# Shaping a nanobody against HigB

The target is HigB, an mRNA interferase from Cytophagales. The binding site spans several β-strands, their neighbouring loops and a short stretch of helix.

Target sequence: MPKHLVTQNVTKCLLIRYILCNFIAYCISMRIISTSRIIEFYTKHANSKTGLQLFISRIKALKITNLNELRNVANSVDVIGNNRVIFNIQGNNYRLIAVVLVANQTVYIRWIGTHAEYDKINANTI

Starting nanobody sequence: QVQLVESGGGMVQPGGSLRLSCAASGFTFSDAHMSWVRRAPGKGPEWVSVILSDDGLTSYADSVEGRFTISRDNAKNTLYLQMNSLKPEDTALYYCARINDGGYSNSAPYWGQGTQVTVSS

Predicted complex (target, then binder):
């Protein structure tokens, strides 16, 4: 048995340390910048409150390493490039557009509105 | 051929200030979300600050908020980090990072060679 197999096990231990660093970041709650924009919206749109409060809870509990994994933890999400994600809130009644930076564990709220209002904006640029 | 070149690091006493610069080329700088990332000895990468391309919204790690300021000059293709009230725990190799499109890839951000910041008495 060549000693390089032992070296490969040491290399795997170093990779485990790297994975632990990413795991620590993964275990830290996702930050939302800012929840005040969400609160302001559901204060004006009472029917959205339950859905948006659930969204806040779900985002803070996210355990993902890339954006594709969002499809595993949320219904009806669209990942549309440049870190932008569209969430359906309260079924199809409301939409929320966010920039999601997984490596930074932060979600930046770009826009919230009704489904009808969504048809009037450019999700790629707002 | 994306290129990011960090500069402005050095040795400084606790409480001091430094300003880091990052010269960017090989991509449309104004379209990119940009970040500063640091790596202290024996530790993995830690994000420090982010500035969005869209409206310049910024965010900071808790450990640096209130002391560090990220900014960008799109006309000069340059990213900055103003670091005030420096502490020994800020000692690290600081990298400028272009945030990749994170749709379906877990590729790390593209980053430069880094600039060393050492805070000690």

Every structure and outcome described here comes from computation, and no affinity has been measured. Residues are numbered sequentially along each chain, without an antibody numbering scheme. Each variant is compared with its parent, the best design up to that point.

## CDR3 and CDR1

What does G103→R do in the binder's CDR3?

Result: Predicted affinity rises sharply, and this variant becomes the parent. Glycine offers only a backbone hydrogen bond to target N68. Arginine also bonds to N68 through its backbone and rests against target V79, while the pose shifts and binder Y104 loses its packing with N68. The long side chain probably helps by covering the nonpolar valine.

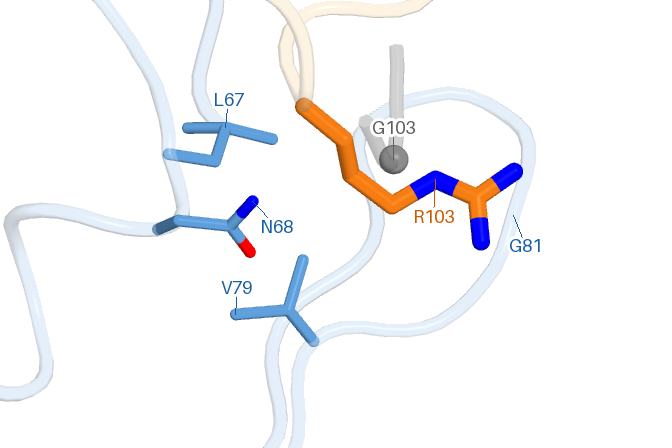
G103→R is shown with the old residue in gray, the new one in orange and target L67, N68, V79 and G81 in blue. Each close-up shows one of several predicted models, with close polar atoms joined by dashes; some don't hold up in repeat predictions, and the text doesn't count them.

How does H33→D in CDR1 fare?

Result: It is predicted to impair binding severely. Histidine hydrogen-bonds to the backbone of target N82 and lies against N82, N83 and V99. With aspartate, no reliable complex emerges, perhaps because a short, charged side chain replaces neither the ring's surface nor its hydrogen-bond donor.

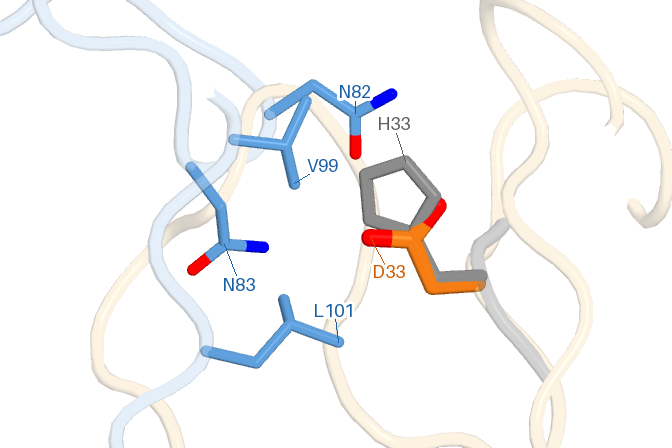
H33→D is laid onto the parent's pose beside target N82, N83, V99 and L101.

What follows from Y104→R in CDR3?

Result: The predicted effect is strongly negative, and the binder cannot be placed with confidence. Tyrosine only grazes target N66 in the parent, so its contacts do not explain the loss.

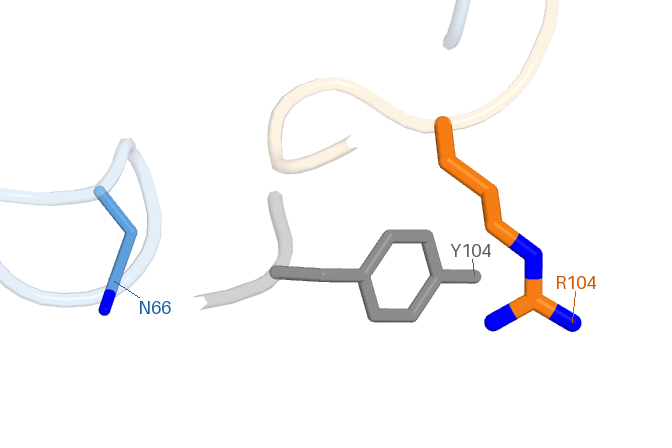
Y104→R is overlaid on the parent's pose near target N66.

## CDR2 and CDR3 across the strands and loops

What happens with V50→W/P109→A, in CDR2 and CDR3 respectively?

Result: Predicted affinity falls steeply. In the parent, binder V50 lightly touches target L101, N104 and Y108, and binder P109 brushes target A103. The variant has no dependable pose. Tryptophan may be too bulky here, but this pair cannot separate the two effects.

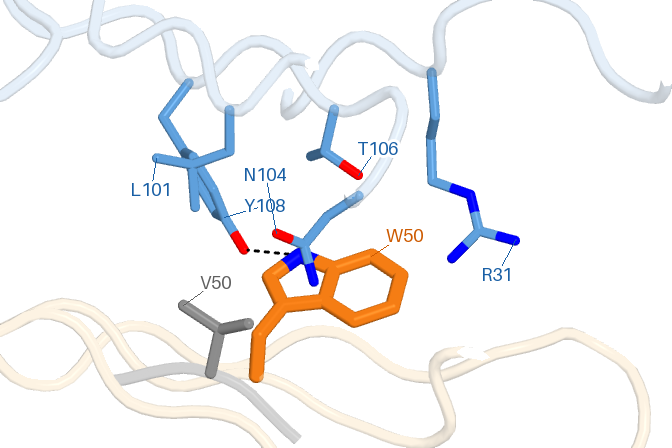
V50→W is shown with target R31, L101, N104, T106 and Y108.

How does L57→Y in CDR2 compare?

Result: It is predicted to be highly deleterious. Leucine sits against the ring of target Y108, whereas tyrosine leaves the binding mode uncertain. Its larger, rigid ring may not fit the same space.

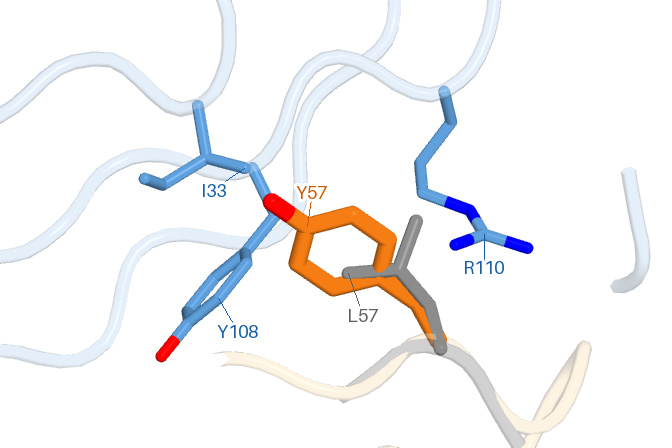
L57→Y is laid onto the parent's pose near target I33, Y108 and R110.

What does D101→H/G102→L do in CDR3?

Result: The pair is predicted to impair binding greatly, and gives no convincing complex. Binder D101 only skims target N82 and N83, but the backbone of binder G102 hydrogen-bonds to target N83 and to the backbone of target L67. A side chain at 102 could obstruct this close approach, though the histidine may also contribute.

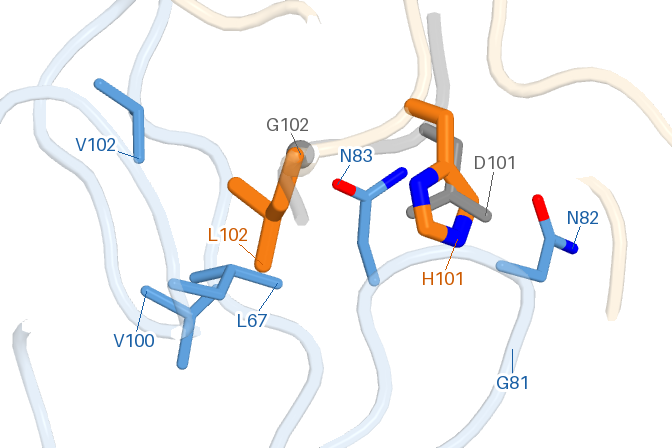
D101→H/G102→L is overlaid on the parent's pose with target L67, G81, N82 and N83.

What comes of V50→L/S53→D in CDR2?

Result: Predicted affinity falls a long way, with no trustworthy pose. Leucine enlarges a residue in light contact with target L101, N104 and Y108, while aspartate replaces a serine that hydrogen-bonds to target N82. Either the bulk or the new charge could be responsible.

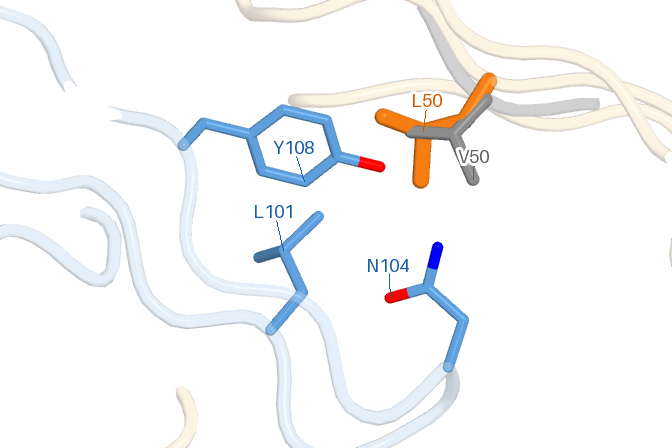
V50→L is shown beside target L101, N104 and Y108.

What about S53→P alone?

Result: The predicted effect is strongly negative. The parent's hydrogen bond from serine to target N82 gives way to an unresolved interface. Proline cannot donate a hydrogen bond and restricts the backbone, and either property might disturb CDR2.

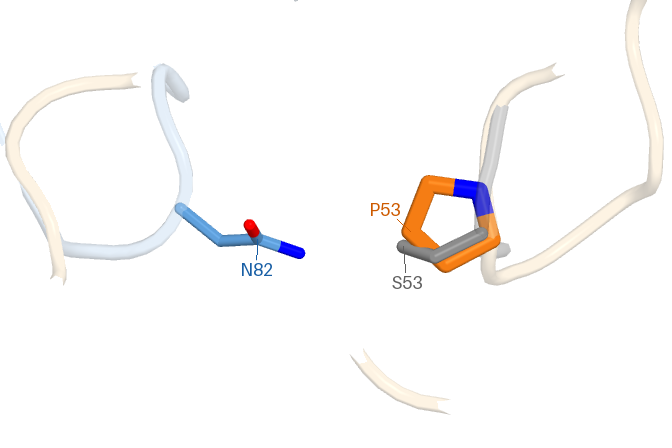
S53→P is laid onto the parent's pose next to target N82.

How does L57→E fare?

Result: It is predicted to be neutral, so the parent keeps leucine. Packing against target Y108 is exchanged for a salt bridge with target R110. The flexible glutamate appears to recover through charge pairing about what it gives up in nonpolar contact.

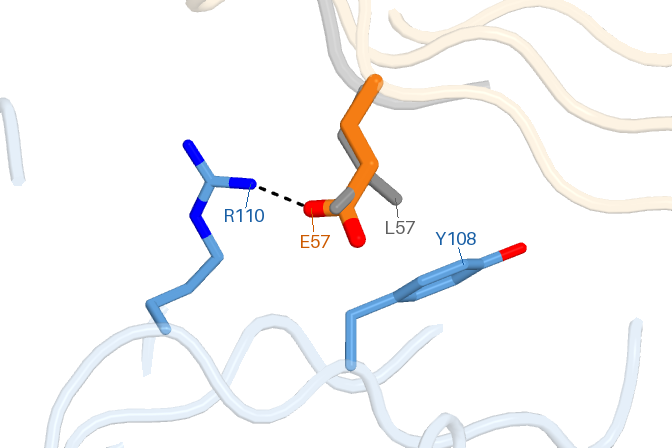
L57→E is shown with target Y108 and R110.

## Around target L67, N82 and N83

What is the effect of D101→L/G102→S in CDR3?

Result: The pair is predicted to be very deleterious. No reliable pose remains to support the backbone bonds from binder position 102 to target L67 and N83, or the faint contacts from position 101 to target N82 and N83. Even serine may be too large at 102, but its effect is not isolated.

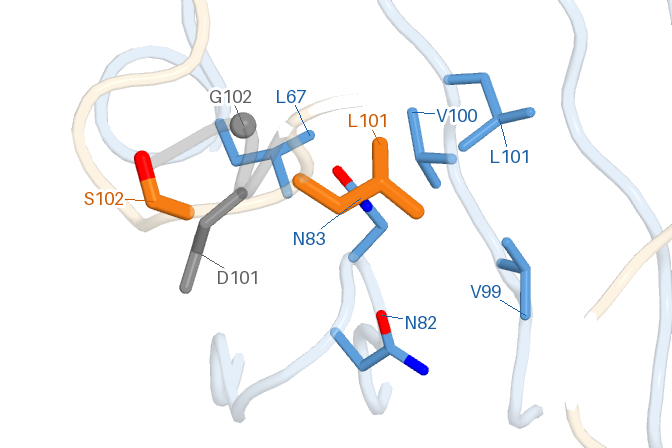
D101→L/G102→S is overlaid on the parent's pose near target L67, N82, N83 and V100.

What does R103→L change?

Result: Predicted affinity falls, and arginine stays. Leucine retains contact with target V79 and a backbone bond to N68, and adds packing against target L67. As the pose shifts, binder Y104 settles against target N68, while binder H33 loses its packing with target N82. That loss may outweigh the added nonpolar contact.

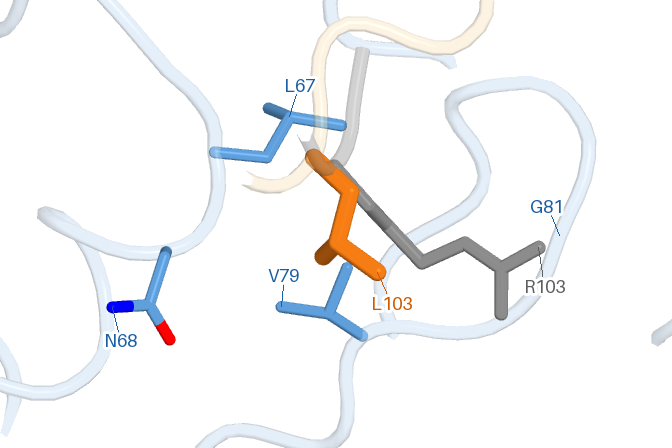
R103→L is shown among target L67, N68, V79 and G81.

What does G102→V do by itself?

Result: It is predicted to impair binding severely, and the complex cannot be modelled with confidence. Glycine's backbone bonds to target L67 and N83 probably depend on a close fit, or a loop conformation, that branched valine cannot match.

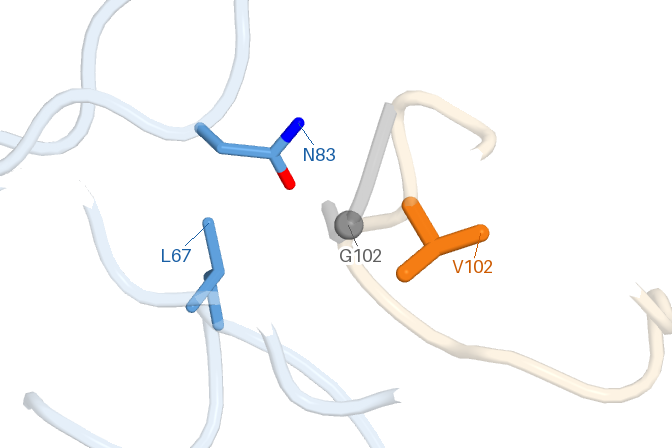
G102→V is laid onto the parent's pose beside target L67 and N83.

What happens with S53→Q/A108→N, in CDR2 and CDR3 respectively?

Result: The pair is predicted to improve binding, and both substitutions pass into the new parent. Serine bonds to target N82 alone, whereas the longer glutamine hydrogen-bonds to both N82 and R84. Binder position 108 has no stable target contact before or after. The pose shifts, bringing binder L57 against target I33 and breaking the salt bridges from binder D54 and D55 to target R84 and R110. Glutamine's reach is a plausible cause of the gain, but neither substitution is tested alone.

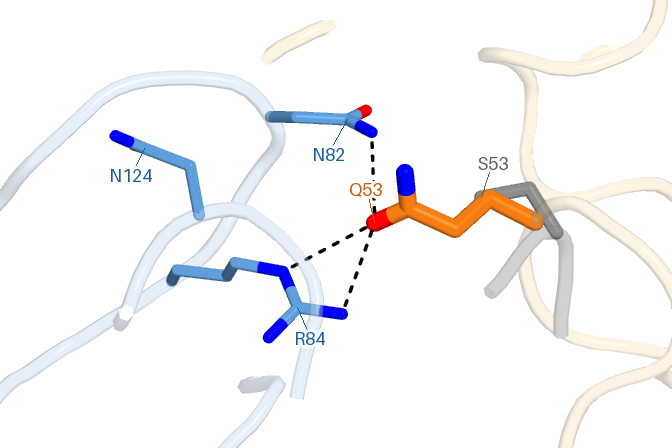
S53→Q is shown with target N82, R84 and N124.

## Along CDR3

How does G102→V fare in this parent?

Result: Predicted affinity again falls sharply. In a shifted pose, valine leans on target L67 and binder D101 meets target G81, but glycine's backbone bonds to target L67 and N83 are gone. This supports the idea that those bonds matter more than added packing.

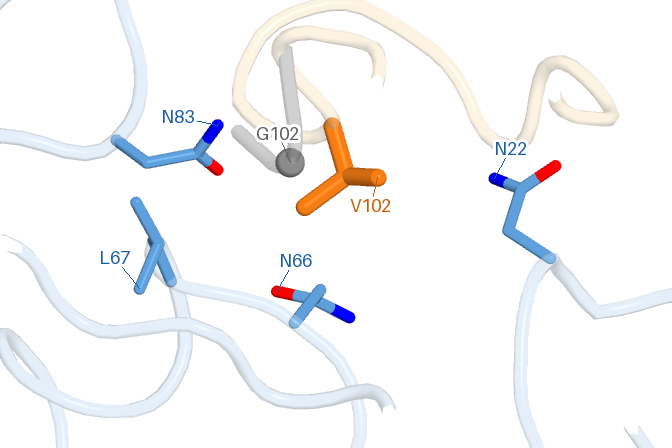
G102→V is shown near target N22, N66, L67 and N83.

And what of G102→F?

Result: The predicted effect is strongly negative. Phenylalanine nestles among target L67, V79, N83 and V100, yet loses glycine's backbone bonds. In the altered pose, binder V50 and R103 gain packing with target N104 and I80, and binder D55 regains its salt bridge to target R110. However, the hydrogen bonds from binder Q53 to target R84 and from binder R103 to target N68 disappear. Broader contact apparently cannot compensate for the disrupted hydrogen bonding.

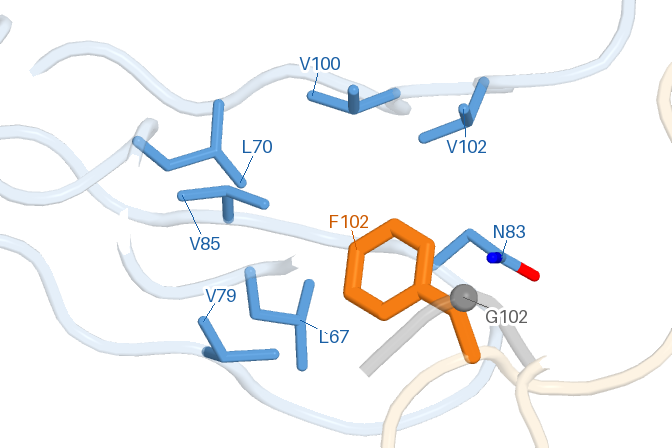
G102→F is shown among target L67, V79, N83 and V100.

What follows from Y104→N in the binder?

Result: It is predicted to be neutral, and the parent keeps tyrosine. The pose shifts, and a glancing contact with target N68 gives way to no consistent contact. The aromatic ring therefore seems dispensable, although arginine fares poorly here.

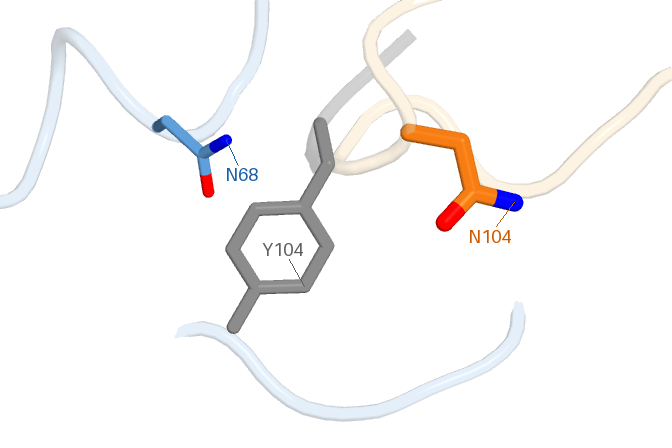
Y104→N is shown beside target N68.

What does P109→A do alone?

Result: It is predicted to be beneficial and is kept. Neither residue makes a lasting target contact, so the effect is probably indirect, perhaps through a less constrained CDR3. With the shift in pose, binder N108 meets target A103, and binder D55 recovers its salt bridge with target R110. Binder L52 and L57 lose their packing with target R110 and I33, respectively. This points to tryptophan as the problem in V50→W/P109→A, though the parents differ.

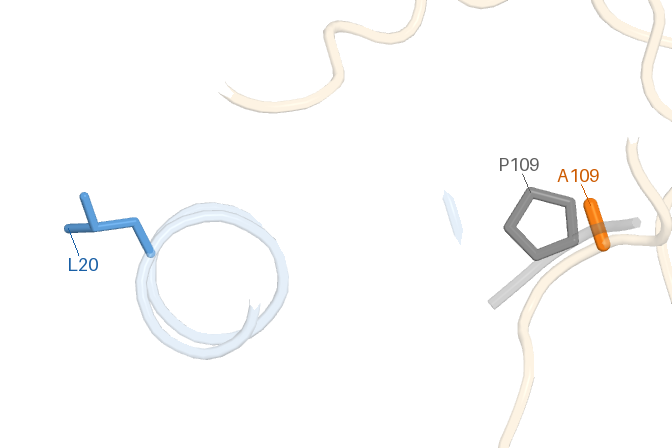
P109→A is shown with target L20.

## The whole interface

The best design overall carries S53→Q/G103→R/A108→N/P109→A. It is predicted to bind far better than the start, with a confidently modelled interface.

Final nanobody sequence: QVQLVESGGGMVQPGGSLRLSCAASGFTFSDAHMSWVRRAPGKGPEWVSVILQDDGLTSYADSVEGRFTISRDNAKNTLYLQMNSLKPEDTALYYCARINDGRYSNSNAYWGQGTQVTVSS

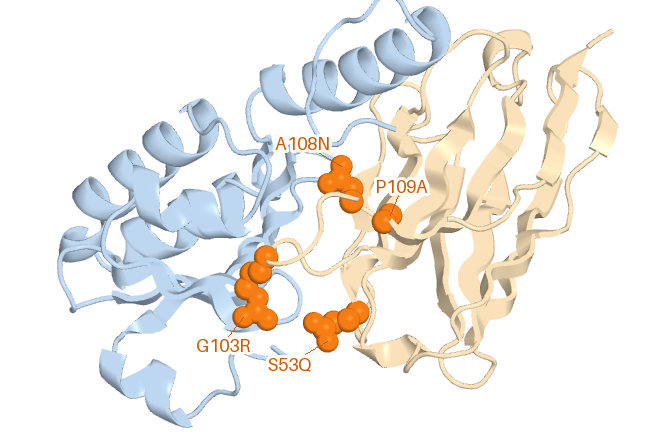
The final complex shows the target in pale blue, the binder in pale orange and the side chains that differ from the start as orange spheres.

In CDR3, the predictions favor a close backbone approach, with binder N100, G102 and R103 hydrogen-bonding to the patch formed by target N83, L67 and N68. They favor glycine at 102 and arginine over glycine or leucine at 103, against target V79. Alanine is preferred to proline at 109.

Around target N82, they favor histidine at binder position 33 and a neutral hydrogen-bonding side chain at 53, where glutamine, introduced together with binder N108, also reaches target R84. On the strands, the moderately sized aliphatic binder residues V50, L52 and L57 cover target Y108, while binder D55 pairs with target R110. Glutamate is tolerated at 57, as is asparagine at 104.

The binder changes that the predictions most consistently disfavor are side chains at 102. They also argue against aspartate at 33, proline at 53, tyrosine at 57 and arginine at 104, and, less certainly because the evidence comes from paired substitutions, against larger residues at 50.